Antibody Fv variants against an Entamoeba BRCT domain-containing protein

The target was a BRCT domain-containing protein from Entamoeba, possibly a single domain of it: MTTQPIQEISNQFLSGYVICVSGYSTDERVLLGGMIEQFGGIYMEDMESRSVSFLLSKGLTSDKARHAKRWGVPVLNHQWLFDCIIERRFVSINNYILNPSM

The starting Fv, numbered sequentially along its heavy (H:) and light (L:) chains, with target residues left unprefixed, was: VH: EVQLVQSGAEVKKPGASVKVSCKASGYTFTDHGIHWVRQAPGQGLEWIGGIDPRLGYDKYRQKFQGRVTMTADTSTSTVYMELSSLRSEDTAVYYCARDEGGVYVRRRSRSTLVWGQGTLVTVSS VL: DVQVTQSPSSLSASVGDRVTITCRSSQSLDDEYYPPPLSWYLHKPGKAPQLLIYEASNRESGVPDRFSGSGSGTDFTLTISSLQPEDFATYYCMQQLKLTVTFGQGTKVEIK

All structures and changes in binding described here were predicted by computation, and none was measured.

In round 1, H:Arg54→Trp with H:Tyr104→Met was likely a large setback. H:Arg54 in CDR-H2 had rested against target Tyr17, and H:Tyr104 in CDR-H3 had covered the loop from Ser15 to Tyr17. The variant could not be placed reliably, so either substitution may have disturbed that patch.

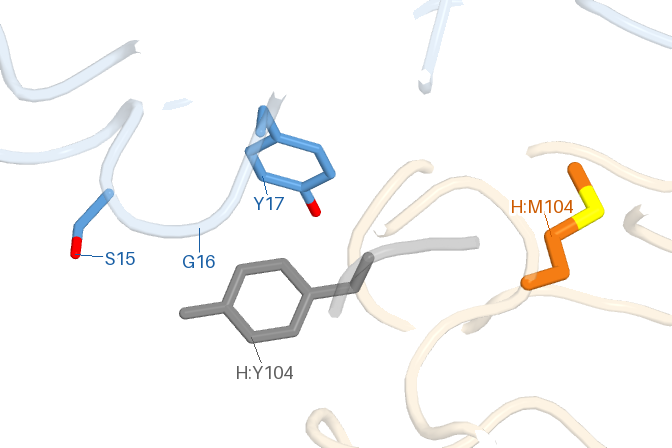
H:Tyr104→Met overlaid on the parent pose, with the old side chain gray, the new one orange, and target Ser15, Gly16 and Tyr17 blue. These views use one predicted model apiece and draw its polar contacts as dashes; only those that persist from model to model count as bonds in the text.

In round 2, the H:Arg54→Ile variant was predicted to bind far less strongly than the parent sequence. No dependable complex emerged, but this substitution stood alone. A short, branched side chain may be unable to lie along the Tyr17 ring as a long, charged arginine can.

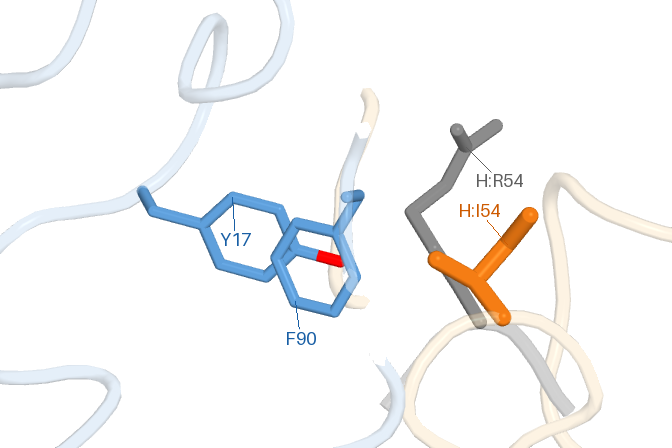
H:Arg54→Ile overlaid on the parent pose, beside target Tyr17 and Phe90.

In round 3, the variant with H:Asp58→Asn and H:Val105→Thr was expected to show weaker binding. The original residues had only grazed Asn94 and Gly16, respectively. One substitution removed a charge and the other added a hydroxyl, but the variant's placement was uncertain, and the contacts did not explain the loss.

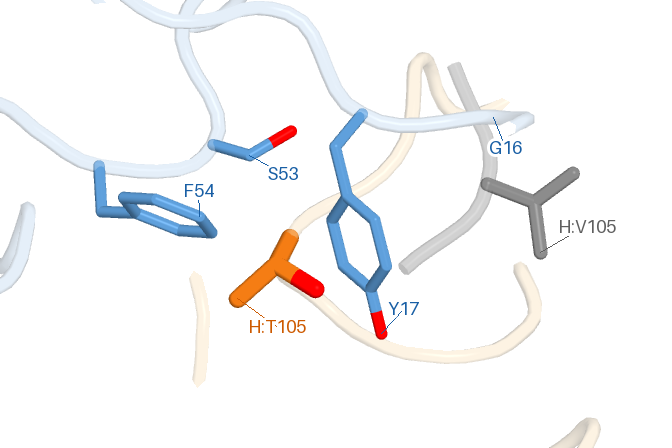
H:Val105→Thr overlaid on the parent pose, near target Gly16, Tyr17, Ser53 and Phe54.

Carrying H:Arg54→Ser and H:Asp58→Tyr in round 4, the binder formed a weaker predicted interaction, again without a trustworthy geometry. Serine may have been too short to preserve the Tyr17 contact, although the bulky ring introduced near Asn94 could also have contributed.

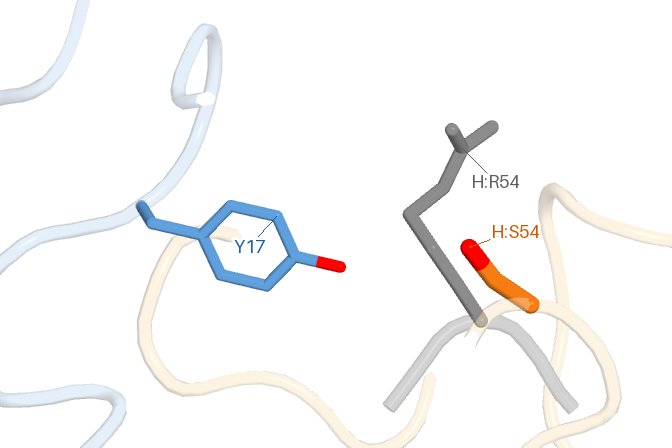
H:Arg54→Ser overlaid on the parent pose, beside target Tyr17.

In round 5, H:Tyr104→Leu with L:Lys98→Tyr compromised predicted affinity. L:Lys98 in CDR-L3 had hydrogen-bonded to the backbone of Arg50 and Val52 while lying against Gly72 and Val73. The new contacts could not be established, leaving the lost lysine amine and the lost CDR-H3 ring both plausible causes. The starting Fv remained the parent sequence.

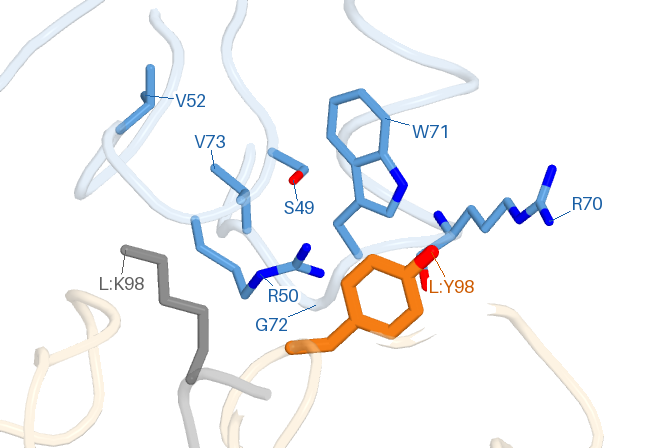
L:Lys98→Tyr overlaid on the parent pose, near target Arg50, Val52, Gly72 and Val73.

In round 6, H:Leu55→Ile was likely an improvement. This CDR-H2 leucine had sat among Tyr17, Phe54, Phe90 and Ile93. Isoleucine kept the aromatic neighbors and the backbone hydrogen bond with Ile93, though it stopped packing against that residue. Elsewhere, H:Val105 settled against Gly16 and L:Gln27 against Arg70, while H:Tyr104 left Ser15 and L:Tyr33 left Glu48. Branching closer to the backbone may have seated the loop better on this hydrophobic patch. The substitution was carried forward.

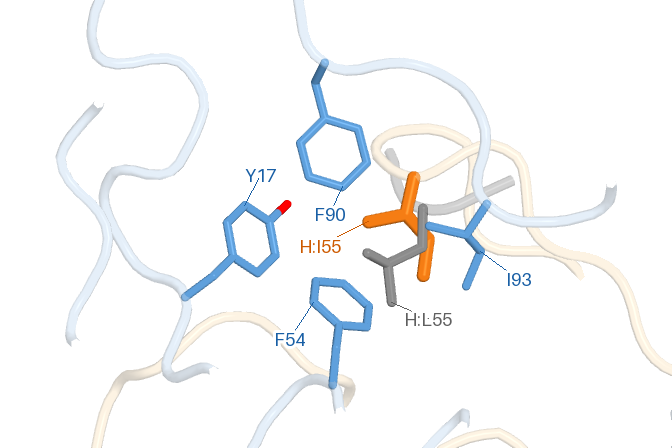
H:Leu55→Ile among target Tyr17, Phe54, Phe90 and Ile93.

In round 7, the variant with L:Gln27→Tyr and L:Glu32→Val, both in CDR-L1, was predicted to bind more strongly. Tyrosine still lay against Arg70, in a target helix, but gave up glutamine's hydrogen bond to its backbone. Valine met Ser49, whereas glutamate had lacked a steady partner. H:Gly56 gained a backbone-to-backbone bond with Asn94, and L:Pro35 lost its bond to Arg50. The added packing may have helped, though neither substitution was isolated. Both entered the parent sequence.

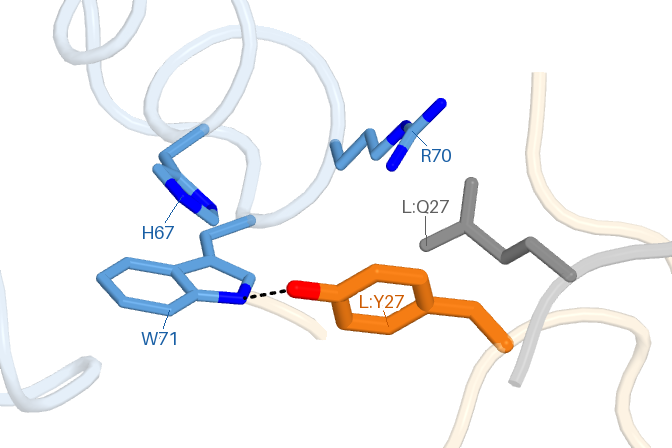
L:Gln27→Tyr beside target His67, Arg70 and Trp71.

In round 8, the H:Arg106→Leu variant was predicted to show weaker binding. The CDR-H3 arginine had touched Val18 and Ser51 and paired its backbone with that of Gly16. Leucine merely brushed Gly16, Val18 and Ile42, and the backbone pairing of H:Gly56 with Asn94 also disappeared. In this parent sequence, arginine seemed to help hold the loop against the target.

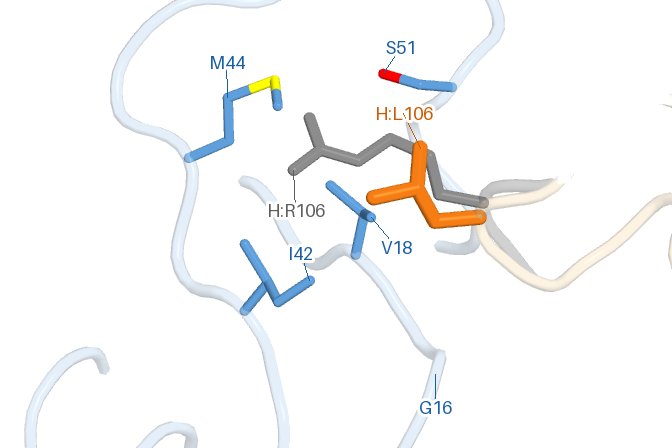
H:Arg106→Leu near target Gly16, Val18, Ile42 and Ser51.

Carrying H:Tyr104→Phe and L:Leu29→Tyr in round 9, the binder formed a far weaker predicted interaction. Phenylalanine retained the Pro74 contact and backbone bond to Ser53 that tyrosine made in this parent sequence, and added Tyr17 and Phe54. L:Tyr29, however, lost leucine's backbone bond to Arg50 and found no steady partner. L:Asp31 stopped packing against Ser49, H:Arg106 against Ser51, and H:Gly56 lost its pairing with Asn94. A displaced CDR-L1 was a plausible cause, but the missing hydroxyl at H:104 could not be excluded.

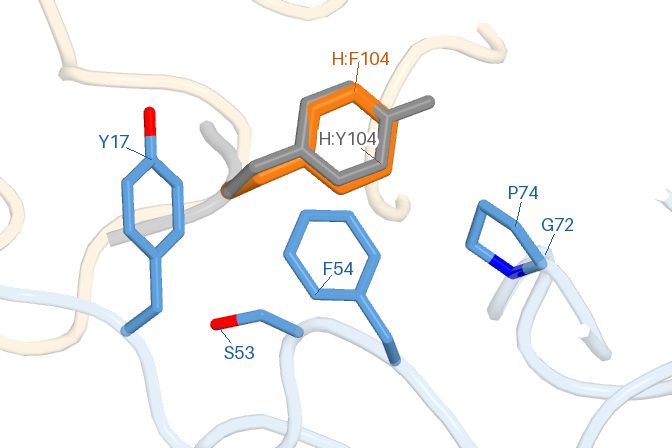
H:Tyr104→Phe beside target Tyr17, Ser53, Phe54 and Pro74.

In round 10, H:Ile34→Leu with L:Tyr27→Gln was likely a wash. Neither residue at H:34 in CDR-H1 made lasting contact with the target. Glutamine stayed against Arg70 and recovered the hydrogen bond to its backbone, and L:Pro35 again bonded to Arg50. This suggested, without proving, that L:Val32 had mattered more than L:Tyr27 in round 7. The parent sequence was kept.

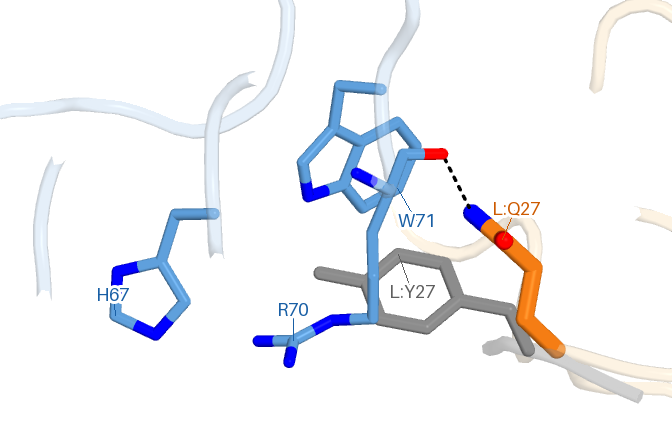
L:Tyr27→Gln beside target His67, Arg70 and Trp71.

In round 11, the variant with L:Tyr27→Gln and L:Lys98→Tyr was predicted to bind far less strongly. Glutamine behaved as in round 10, which cast suspicion on L:Tyr98. That residue spread over Ser53, Gly72, Val73 and Pro74, exchanging lysine's bonds to the Arg50 and Val52 backbone for a bond to that of Ser53. Despite added CDR-H3 packing, H:Tyr104 lost its own bond to Ser53, and H:Gly56 and H:Asp58 lost bonds to Asn94. A flexible amine probably suited this loop's carbonyls better than a rigid ring.

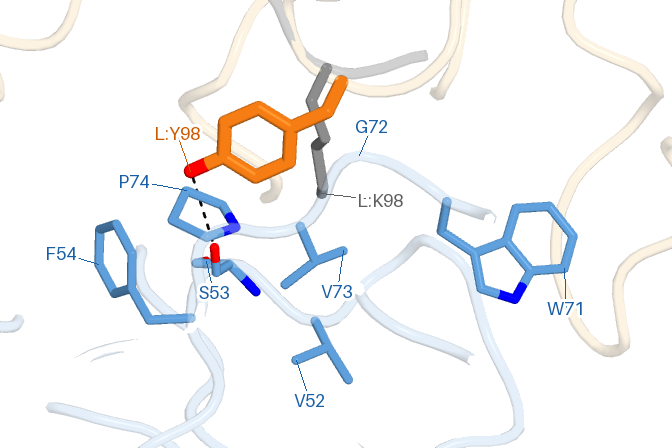
L:Lys98→Tyr near target Val52, Ser53, Gly72, Val73 and Pro74.

In round 12, H:Tyr104→Trp with L:Tyr33→Ser greatly compromised predicted affinity. Tryptophan kept the Ser53 bond and Pro74 contact and also reached Tyr17. L:Tyr33 had only skimmed Ser49 and Ser51, and serine only skimmed Arg50, yet L:Leu29 and L:Asp31 lost their hydrogen bonds to Arg50, and L:Asp31 its packing against Ser49. The light-chain ring may have supported CDR-L1, or the larger tryptophan may have shifted the Fv.

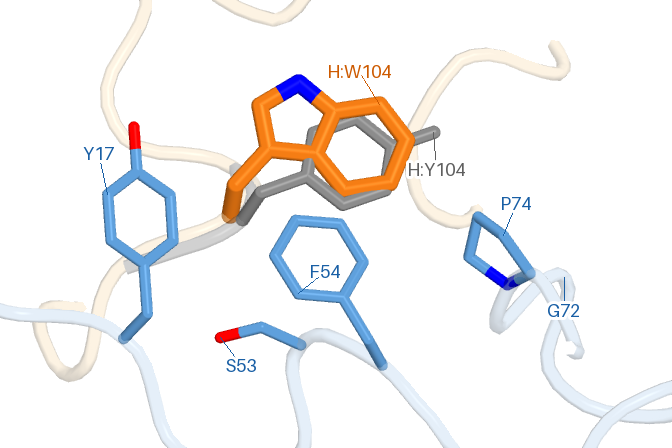
H:Tyr104→Trp beside target Tyr17, Ser53, Phe54 and Pro74.

In round 13, the variant with H:Pro53→Leu and H:Val105→Leu was expected to show stronger binding. H:53 had no steady target contact before or after, and H:Leu105 covered Gly16 and Tyr17 as valine had. In CDR-H2, H:Ile55 gained packing against Ile93, and the H:Asp58 backbone gained a bond to Asn94 as H:Gly56 lost one. Removing proline may have relaxed that loop, or the longer H:Leu105 may have fitted more snugly. Both substitutions were carried forward.

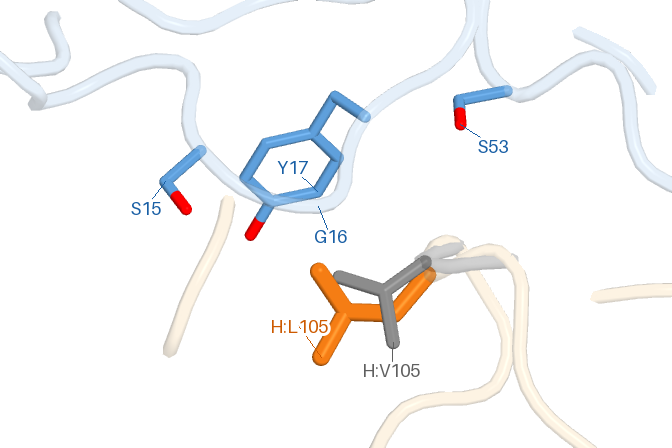
H:Val105→Leu near target Ser15, Gly16, Tyr17 and Ser53.

Carrying L:Tyr34→Glu in round 14, the binder formed a predicted interaction that roughly matched that of the parent sequence. Glutamate lay against Arg50 and Ser51 as tyrosine had, while H:Arg106 moved from Ser51 to Ile42. This CDR-L1 position apparently needed no ring, and a negative charge near Arg50 brought no evident gain. Tyrosine was retained.

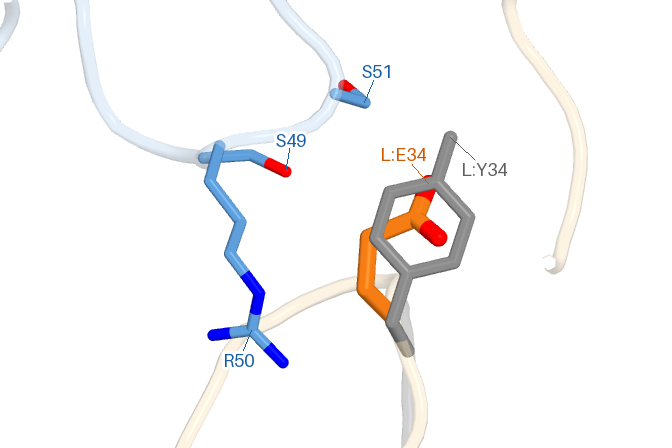
L:Tyr34→Glu beside target Ser49, Arg50 and Ser51.

In round 15, H:Arg106→Leu left predicted affinity about unchanged. Leucine lost the Ser51 contact but, unlike in round 8, preserved the backbone pairing with Gly16 and the packing against Val18. The substitutions from round 13 may have steadied the loop, suggesting that its placement mattered more than arginine's charge. The substitution was not adopted.

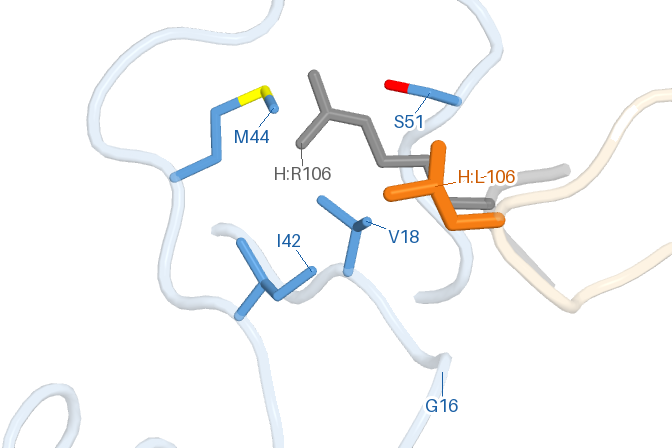
H:Arg106→Leu near target Gly16, Val18, Ile42 and Ser51.

The best design was that of round 13, combining H:Pro53→Leu, H:Leu55→Ile, H:Val105→Leu, L:Gln27→Tyr and L:Glu32→Val. It had a confidently modelled interface and was predicted to bind far better than the starting Fv.

Its sequence was: VH: EVQLVQSGAEVKKPGASVKVSCKASGYTFTDHGIHWVRQAPGQGLEWIGGIDLRIGYDKYRQKFQGRVTMTADTSTSTVYMELSSLRSEDTAVYYCARDEGGVYLRRRSRSTLVWGQGTLVTVSS VL: DVQVTQSPSSLSASVGDRVTITCRSSYSLDDVYYPPPLSWYLHKPGKAPQLLIYEASNRESGVPDRFSGSGSGTDFTLTISSLQPEDFATYYCMQQLKLTVTFGQGTKVEIK

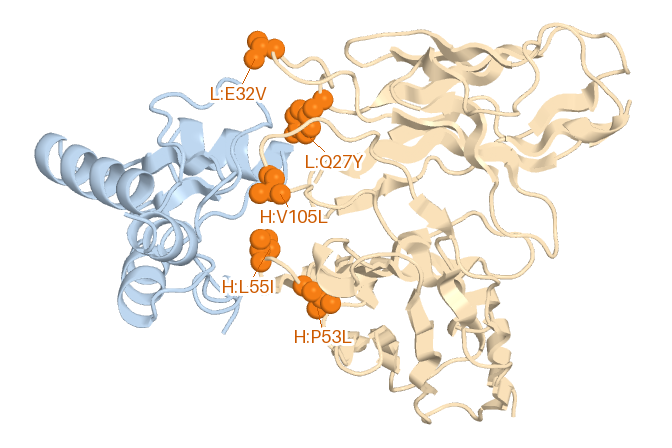
The final complex, with the target pale blue, the binder pale orange, and side chains differing from the start as orange spheres.

Overall, the predictions favored a branched hydrophobic residue at H:55, with isoleucine ahead of leucine, against Tyr17, Phe54, Phe90 and Ile93. Beside it, H:Tyr57 covered Pro74, Ile93 and Ile97, while H:Gly56 and H:Asp58 hydrogen-bonded along the loop from Ser92 to Asn94. In CDR-H3, they favored tyrosine at H:104, an aliphatic residue at H:105 over Gly16 and Tyr17, and an H:106 backbone paired with Gly16. In the light chain, they favored lysine at L:98 bonding to the Arg50 and Val52 backbone, with L:Leu29 and L:Asp31 holding Arg50.

L:27 and L:34 tolerated the alternatives tried, whereas tolerance at H:106 depended on the surrounding sequence. The predictions argued against replacing H:Arg54, most directly with isoleucine. They also disfavored every variant that replaced H:Tyr104 or put tyrosine at L:29 or L:98, although those substitutions were only tested in pairs. Extra aromatic packing was generally a poor exchange for the hydrogen bonds to the target loop around Arg50.